# Nanobody mutations against molybdenum cofactor biosynthesis protein B

Our target is molybdenum cofactor biosynthesis protein B: MRDHRKASAGGQATFAVITSSDSRTERTDESGRVATALLEGAGHRSLGRLLVPNSEGKLRAAIRGGWRRGADLVVVTGGTGAGPRDVSVQAARACADREMEGFGELFRLLSWREIGSAAMLSRAFLGLRSGRAVCVTPGSPKAVSLALRRLIVPELLHLLAQARGPR

Our starting nanobody, numbered sequentially along its chain: QVQLVESGGGLVQAGGSLRLSCAASGYTSSIAAMGWFRQAPGKEREGVAAMEVNDDIFLYADSVKGRFTISRDKGKNTVYLQMDSLKPEDTATYYCAASNSDIWWEDFSQWGQGTQVTVSS

Predicted starting complex, target first:
Amino acid sequence: MRDHRKASAGGQATFAVITSSDSRTERTDESGRVATALLEGAGHRSLGRLLVPNSEGKLRAAIRGGWRRGADLVVVTGGTGAGPRDVSVQAARACADREMEGFGELFRLLSWREIGSAAMLSRAFLGLRSGRAVCVTPGSPKAVSLALRRLIVPELLHLLAQARGPR
Amino acid sequence: QVQLVESGGGLVQAGGSLRLSCAASGYTSSIAAMGWFRQAPGKEREGVAAMEVNDDIFLYADSVKGRFTISRDKGKNTVYLQMDSLKPEDTATYYCAASNSDIWWEDFSQWGQGTQVTVSS
């Protein structure tokens, strides 16, 4: 484990960020920019940042498009509450054929320490398909930082290597 | 079969703003996305911003960092690039482009002639 992570620390993944929102613009998309900055700061390469309406079909197409254009990881921010237009997790789950349930569990454990029981009202998801990943976080800059800085960035290259390994 | 004509380029001091326009004409019904690319001397052409013509889906390069906004006049086949807080490194030829399929940078296949933007320090 530790040696595998060290070997992977010098590698580079390619990623795209999708902000799911009916109202945000390039100027107001702070959480998308935070996601990009954290992944670039870890040495990864961005394909760009999409702003997509809260539509499950459009989000599925955007996730698949990012993978098709070479993203090893697609990060979707926003659209994770309990409302009828919060469809990001459903979209990502429909694209993935395997969920890493521990991501959501650890995200909510960490979030609990910040916001208590309100953590149950926000969803988070990590899924895989064909050696590529999709991650969904709530749309606030703090939630993005929690998910990416504490969980995704430290383990991304290891996760991708495991997903693509001979086993 | 599609003609893309850019306008609005020019010389501007650092910190200033410009608004580029691109009018599409000809057989425009097959256009799925329009966007802006730029090429500085000695560098490869790179995507800047793009949008779908029938939807509120936008793609932005990280290099623009909230300074550029793509928009469209929905009653016309015209897209705009609002460029604010311009820096000398934004100096480039800016090209309007169209895609018949998807919004990702590699999907763009139809190009305008380009318009020069020069940002002086």
């Amino acid at each position: 484990m530790r040696d595998h992570r060290k070997a992977s620390a010098g590698g580079q993944a390619t990623f795209a960020v999708i902000t799911s929102s009916d109202s945000r613009t390039e100027r107001t998309d702070e959480s998308g920019r935070v996601a990009t900055a954290l992944l670039e700061g870890a040495g990864h390469r961005s394909l760009g940042r999409l702003l997509v309406p809260n539509s499950e079909g459009k989000l599925r197409a955007a996730i698949r498009g990012g993978w098709r254009r070479g993203a090893d990881l697609v990060v979707v921010t926003g659209g994770t509450g309990a409302g009828p237009r919060d469809v990001s997790v459903q979209a990502a789950r429909a694209c993935a054929d395997r969920e890493m349930e521990g991501f959501g569990e650890l995200f909510r454990l960490l979030s609990w320490r910040e916001i208590g029981s309100a953590a149950m009202l926000s969803r988070a998801f990590l899924g895989l398909r064909s050696g590529r990943a999709v991650c969904v976080t709530p749309g606030s800059p703090k939630a993005v930082s929690l998910a990416l800085r504490r969980l995704i960035v430290p383990e991304l290259l290891h996760l991708l290597a495991q997903a693509r390994g001979p086993r | 079969q599609v003609q893309l004509v850019e306008s609005g380029g020019g010389l501007v001091q650092a910190g200033g703003s410009l608004r580029l326009s691109c009018a599409a004409s000809g057989y425009t019904s097959s256009i799925a996305a329009m966007g802006w690319f730029r090429q500085a001397p000695g560098k490869e052409r790179e995507g800047v911003a793009a949008m779908e013509v029938n939807d509120d889906i936008f793609l932005y390069a990280d290099s623009v960092k909230g300074r550029f906004t793509i928009s469209r006049d929905k009653g016309k086949n015209t897209v705009y690039l609002q460029m604010d807080s311009l820096k000398p490194e934004d100096t480039a030829t800016y090209y309007c482009a169209a895609s018949n399929s998807d919004i990702w940078w590699e999907d763009f296949s139809q190009w305008g002639q380009g318009t020069q933007v020069t940002v002086s320090s």

The structures and effects we discuss are computed, not measured, and real binding may differ.

## 1. I57Y

We begin in the binder's CDR2, where I57 rests against target V52 and K58. With I57Y, predicted binding falls sharply, and no reliable pose emerges. The aromatic ring is probably too bulky here. The starting design remains our incumbent.

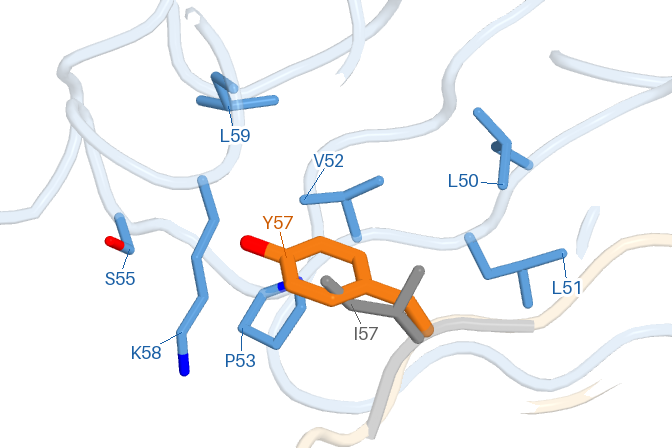
I57Y overlaid on the incumbent's pose near target V52, P53 and K58, with the old side chain gray, the new orange and the target blue. In every panel, a dashed line is a polar contact in that particular model; the text goes by what most predictions agree on, which may be fewer bonds.

## 2. I57V

Now I57V shortens that same side chain by one carbon. This variant is predicted to bind about as tightly as the incumbent, which stays. Valine loses target K58 but keeps V52, apparently enough for a branched hydrophobic residue here.

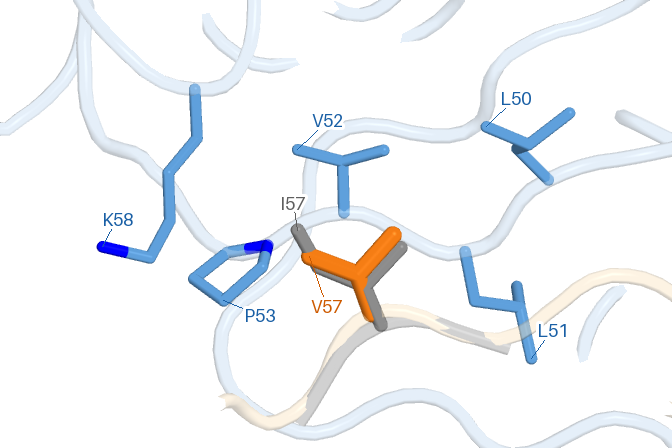
I57V beside target V52 and K58.

## 3. D107Y

In CDR3, D107Y removes an aspartate that forms a salt bridge with target R69. According to the prediction, the binder holds the target less well. Tyrosine finds no lasting partner, and binder W104 trades target G65 and G66 for L47. Losing the charge pair is the likely cost, so we keep D107.

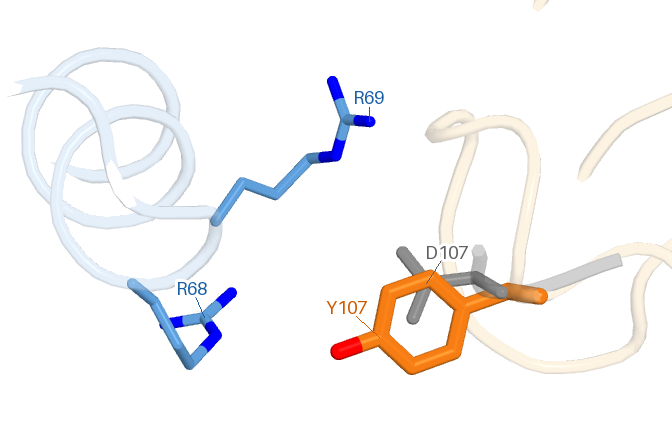
D107Y with target R68 and R69.

## 4. I57T+W105F+E106S

Here three residues change: I57, against target V52 and K58; W105, hydrogen-bonded to the target's L47 backbone; and E106, paired with target R69. The predicted consequence is a gain, and this variant becomes the incumbent.

All three new side chains merely graze the target. However, binder D102 now forms a salt bridge with R69, and binder V64 meets target E26. These contacts may help, but we cannot credit any single mutation.

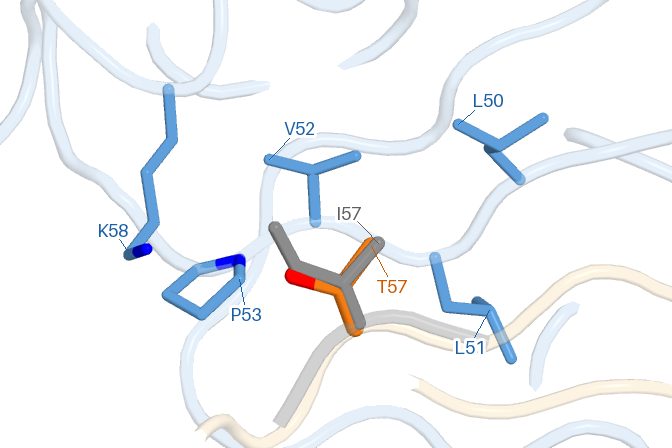
I57T near target L50, L51, V52, P53 and K58.

## 5. T57Y

Binder T57 lightly brushes target residues 50 to 53 and K58. Change it with T57Y, and the predicted hold is far looser, with no dependable pose. Tyrosine has now fared badly here in two backgrounds, which strengthens the case for limited room. T57 stays.

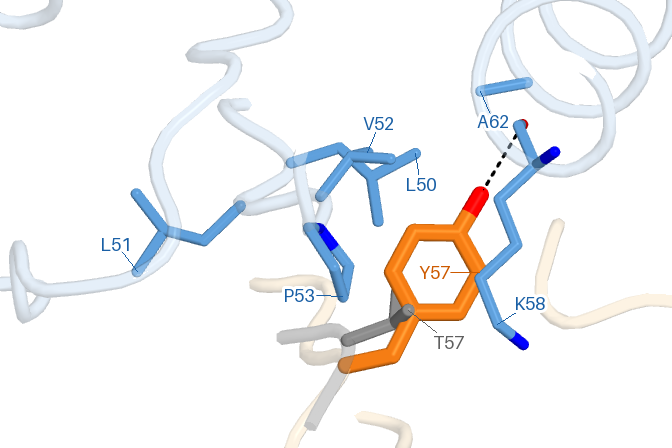
T57Y near target V52, K58 and A62.

## 6. L59Y

Next we evaluate L59Y, at a CDR2 leucine lying against target G48, R49 and L50. It hurts predicted binding badly, and the model cannot place the binder with confidence. Leucine plausibly fits this stretch of the target more closely than a large, rigid ring can. We keep it.

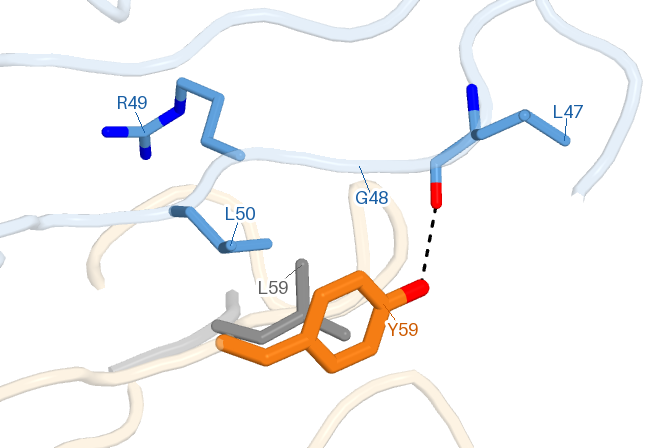
L59Y alongside target L47, G48, R49 and L50.

## 7. D56I+T57K+W104D

Binder D56 and T57 touch the target lightly around L51 and P53, while W104 nestles among target A16, L50, G65, G66 and R69. With D56I+T57K+W104D, predicted binding drops steeply, leaving no trustworthy pose, and we discard the variant. Putting a charge into tryptophan's largely nonpolar site is a likely cause, though lysine near target K58 could also contribute.

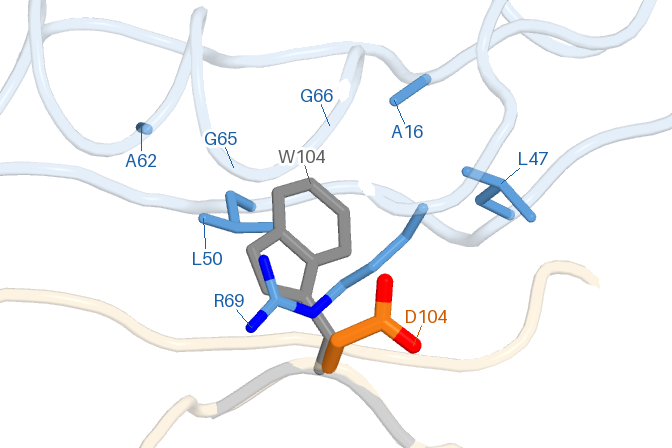
W104D overlaid on the incumbent's pose, among target A16, L50, G65, G66 and R69.

## 8. S101D

S101, in CDR3, has no persistent target contact. The S101D variant is predicted to bind about as tightly as the incumbent, so we leave it behind.

The aspartate does form a salt bridge with target R69, but binder D102 stops packing against that arginine, and binder V64 leaves target E26. With D102 and D107 already paired to R69, another acid may have little to add.

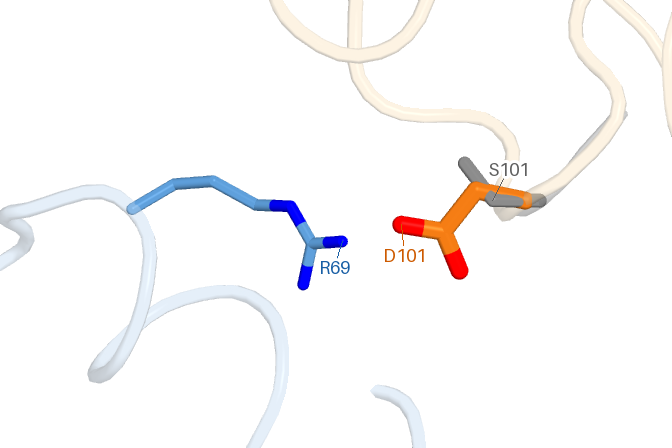
S101D beside target R69.

## 9. T57S+L59F+F105W

Now we change T57, grazing the target around V52; L59, against target residues 48 to 50; and F105, grazing target L47. The prediction makes this variant far worse at holding the target, with no convincing pose, so the incumbent stands. Given the L59Y result, another ring at 59 is our main suspect, although it is not isolated here.

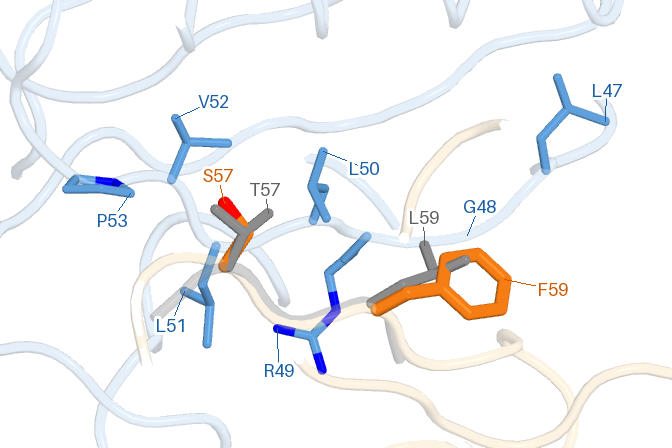
L59F and T57S along target residues L47 to P53.

## 10. I103V

I103V trims a CDR3 residue that only skims target L50. The predicted consequence is essentially no difference. Valine loses even that light touch, suggesting it contributes little. I103 stays.

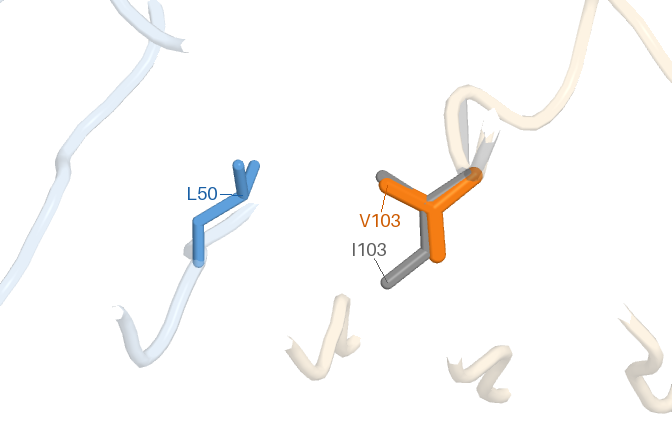
I103V near target L50.

## 11. T57I

T57I restores the original residue where threonine brushes target residues 50 to 53 and K58. The predicted hold is tighter, and we have a new incumbent.

Isoleucine settles against target V52, P53 and K58, although binder V64 loses target E26. A nonpolar side chain probably suits this patch better than a hydroxyl. The gain in variant 4 therefore seems to come from W105F, E106S or both, despite the threonine.

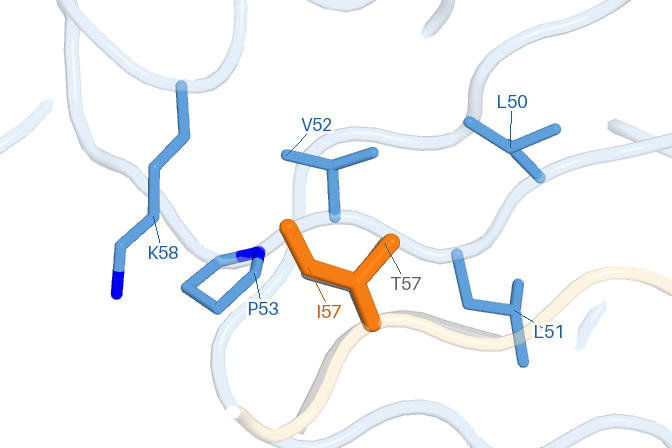
T57I with target V52, P53 and K58.

## 12. D55Y+F58P+D102F

Binder D55 and D102 form salt bridges with target K58 and R69, respectively. Binder F58 lies against target L51 and shares a backbone hydrogen bond with it. Evaluated together, D55Y+F58P+D102F severely hurts predicted binding and yields no reliable pose, so we set it aside.

Two charges disappear, and proline has no backbone NH to offer the target strand. Any of these changes could be responsible.

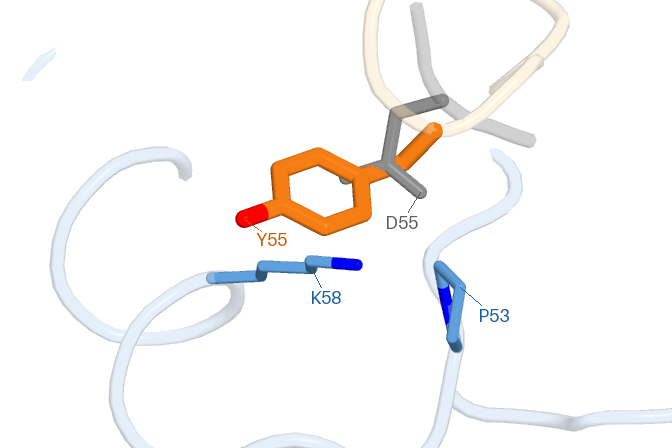
D55Y overlaid on the incumbent's pose, near target P53 and K58.

## 13. E52K

E52K reverses a charge in CDR2, at a residue with no sustained target contact. Predicted binding goes up, and this variant becomes the incumbent.

The lysine makes no steady contact either. Meanwhile, binder I57 loses target P53, and binder D102 loses its salt bridge with target R69. The contacts do not explain this gain.

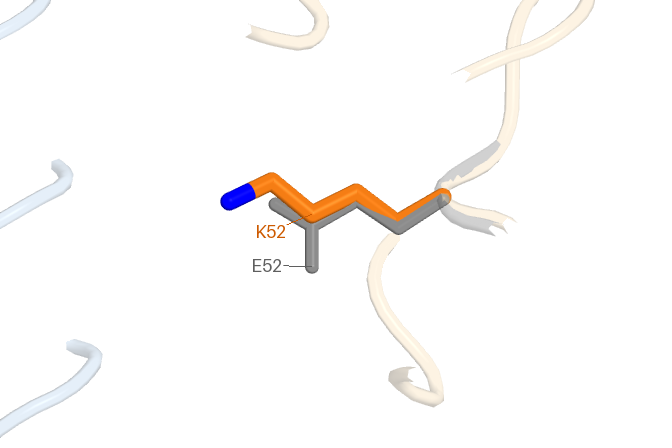
E52K, with no target residue close enough to be drawn.

## 14. D107E

We return to the salt bridge between binder D107 and target R69. The D107E variant is predicted to bind less tightly than the incumbent. Yet glutamate keeps the bridge and also packs against the arginine, so the contacts offer no clear reason. Perhaps the shorter aspartate positions its charge better, and we retain it.

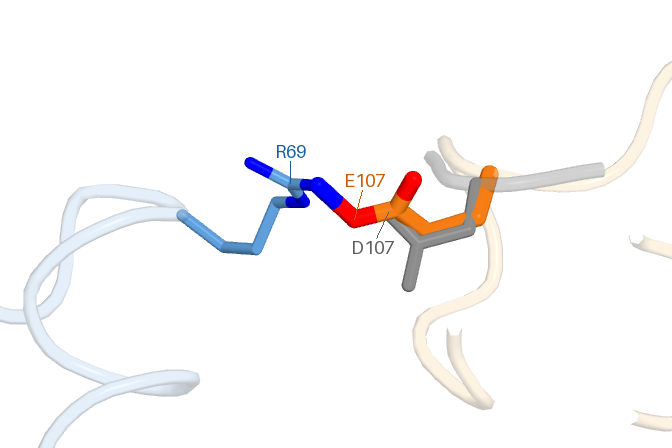
D107E beside target R69.

## 15. F58Y

F58Y adds a hydroxyl to the CDR2 ring that lies against target L51. According to the prediction, the binder is no better or worse at holding the target. Both the packing and the backbone hydrogen bond survive, so the hydroxyl seems to be a bystander. F58 stays.

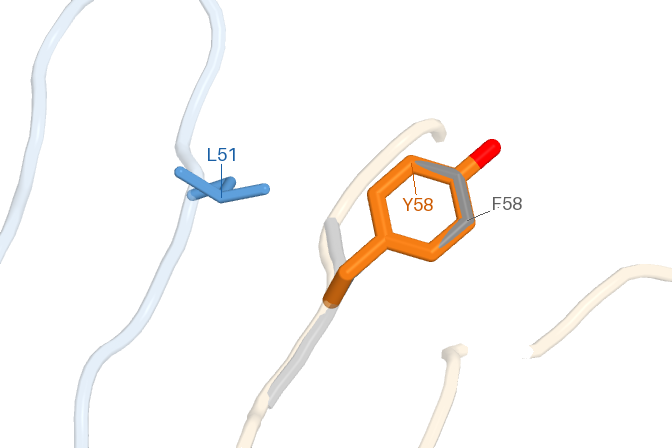
F58Y with target L51.

## 16. F58I+L59Y+D102E

These mutations replace F58, against target L51; L59, against target residues 48 to 50; and D102, now only grazing target R69. The predicted consequence is a large loss, and the incumbent stands.

Binder I58 keeps the backbone bond but loses the packing on L51. Y59 gives up target R49 and hydrogen-bonds to the L47 backbone, while E102 leans on R69. Binder D55 still touches target K58, but without its salt bridge. L59Y is the likeliest cause, since it is also damaging alone, but the others may contribute.

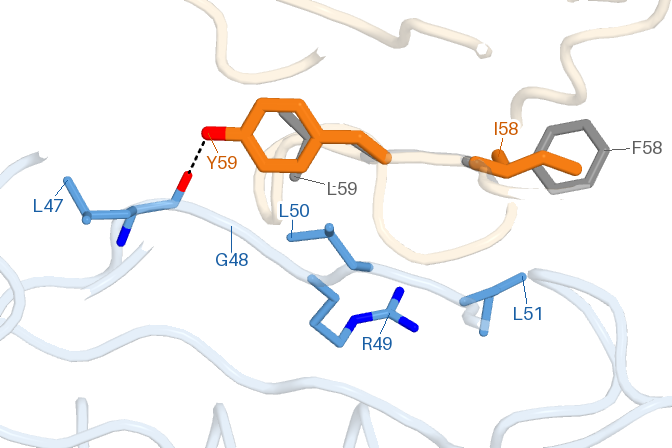
L59Y and F58I along target residues L47 to L51.

## 17. D56G

D56G removes a CDR2 side chain that skims target L51 and P53. The predicted hold is neither tighter nor looser, so we keep D56. Glycine retains those light touches, while binder D55 exchanges its salt bridge with target K58 for packing and a backbone hydrogen bond. The exchange may roughly balance out.

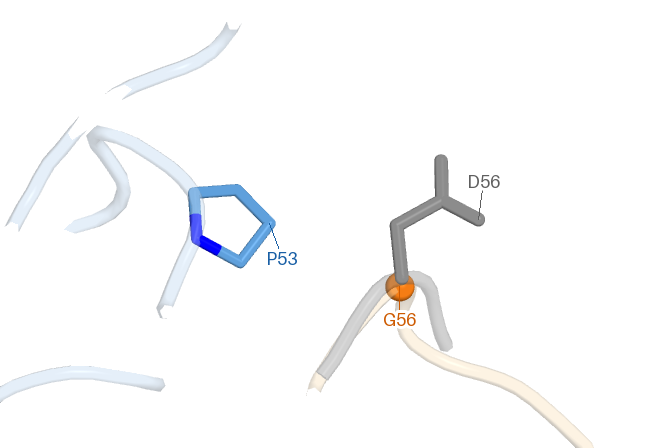
D56G near target P53.

## What this target wants

Our best design is variant 13, carrying E52K+W105F+E106S. It has a confidently modelled interface and is predicted to bind far better than the starting nanobody.

Its sequence: QVQLVESGGGLVQAGGSLRLSCAASGYTSSIAAMGWFRQAPGKEREGVAAMKVNDDIFLYADSVKGRFTISRDKGKNTVYLQMDSLKPEDTATYYCAASNSDIWFSDFSQWGQGTQVTVSS

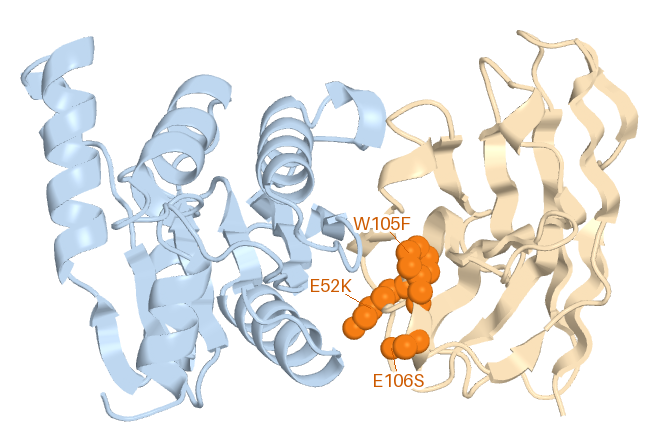
The whole final complex, with the target pale blue, the binder pale orange and side chains that differ from the start as orange spheres.

The predictions favor a binder that lies along the target's strand, with backbone hydrogen bonds from binder F58 to target L51 and from binder Y60 to target R49. Along this stretch, they prefer a branched hydrophobic residue at binder position 57, either isoleucine or valine, then phenylalanine or tyrosine at 58, and leucine at 59.

In CDR3, W104 covers a largely nonpolar patch spanning target A16, L47, L50, G65 and G66, and reaches R69. A large aromatic residue looks well suited there, though it is never mutated alone.

Binder acids meet the target's positive charges: D55 with K58, D84 with R27 and D107 with R69. Position 107 prefers aspartate to both glutamate and tyrosine, while an extra acid at 101 brings no predicted benefit. The framework also contributes, with binder Y60 and G66 at target E26 and binder D62 at target T36, although these positions and D84 go untested.

Finally, the predictions favor keeping binder K52 and the F105 and S106 pair, even though none makes a firm target contact. They argue against aromatic rings at 57 and 59 and, less certainly, against proline at 58 or a charge at 104.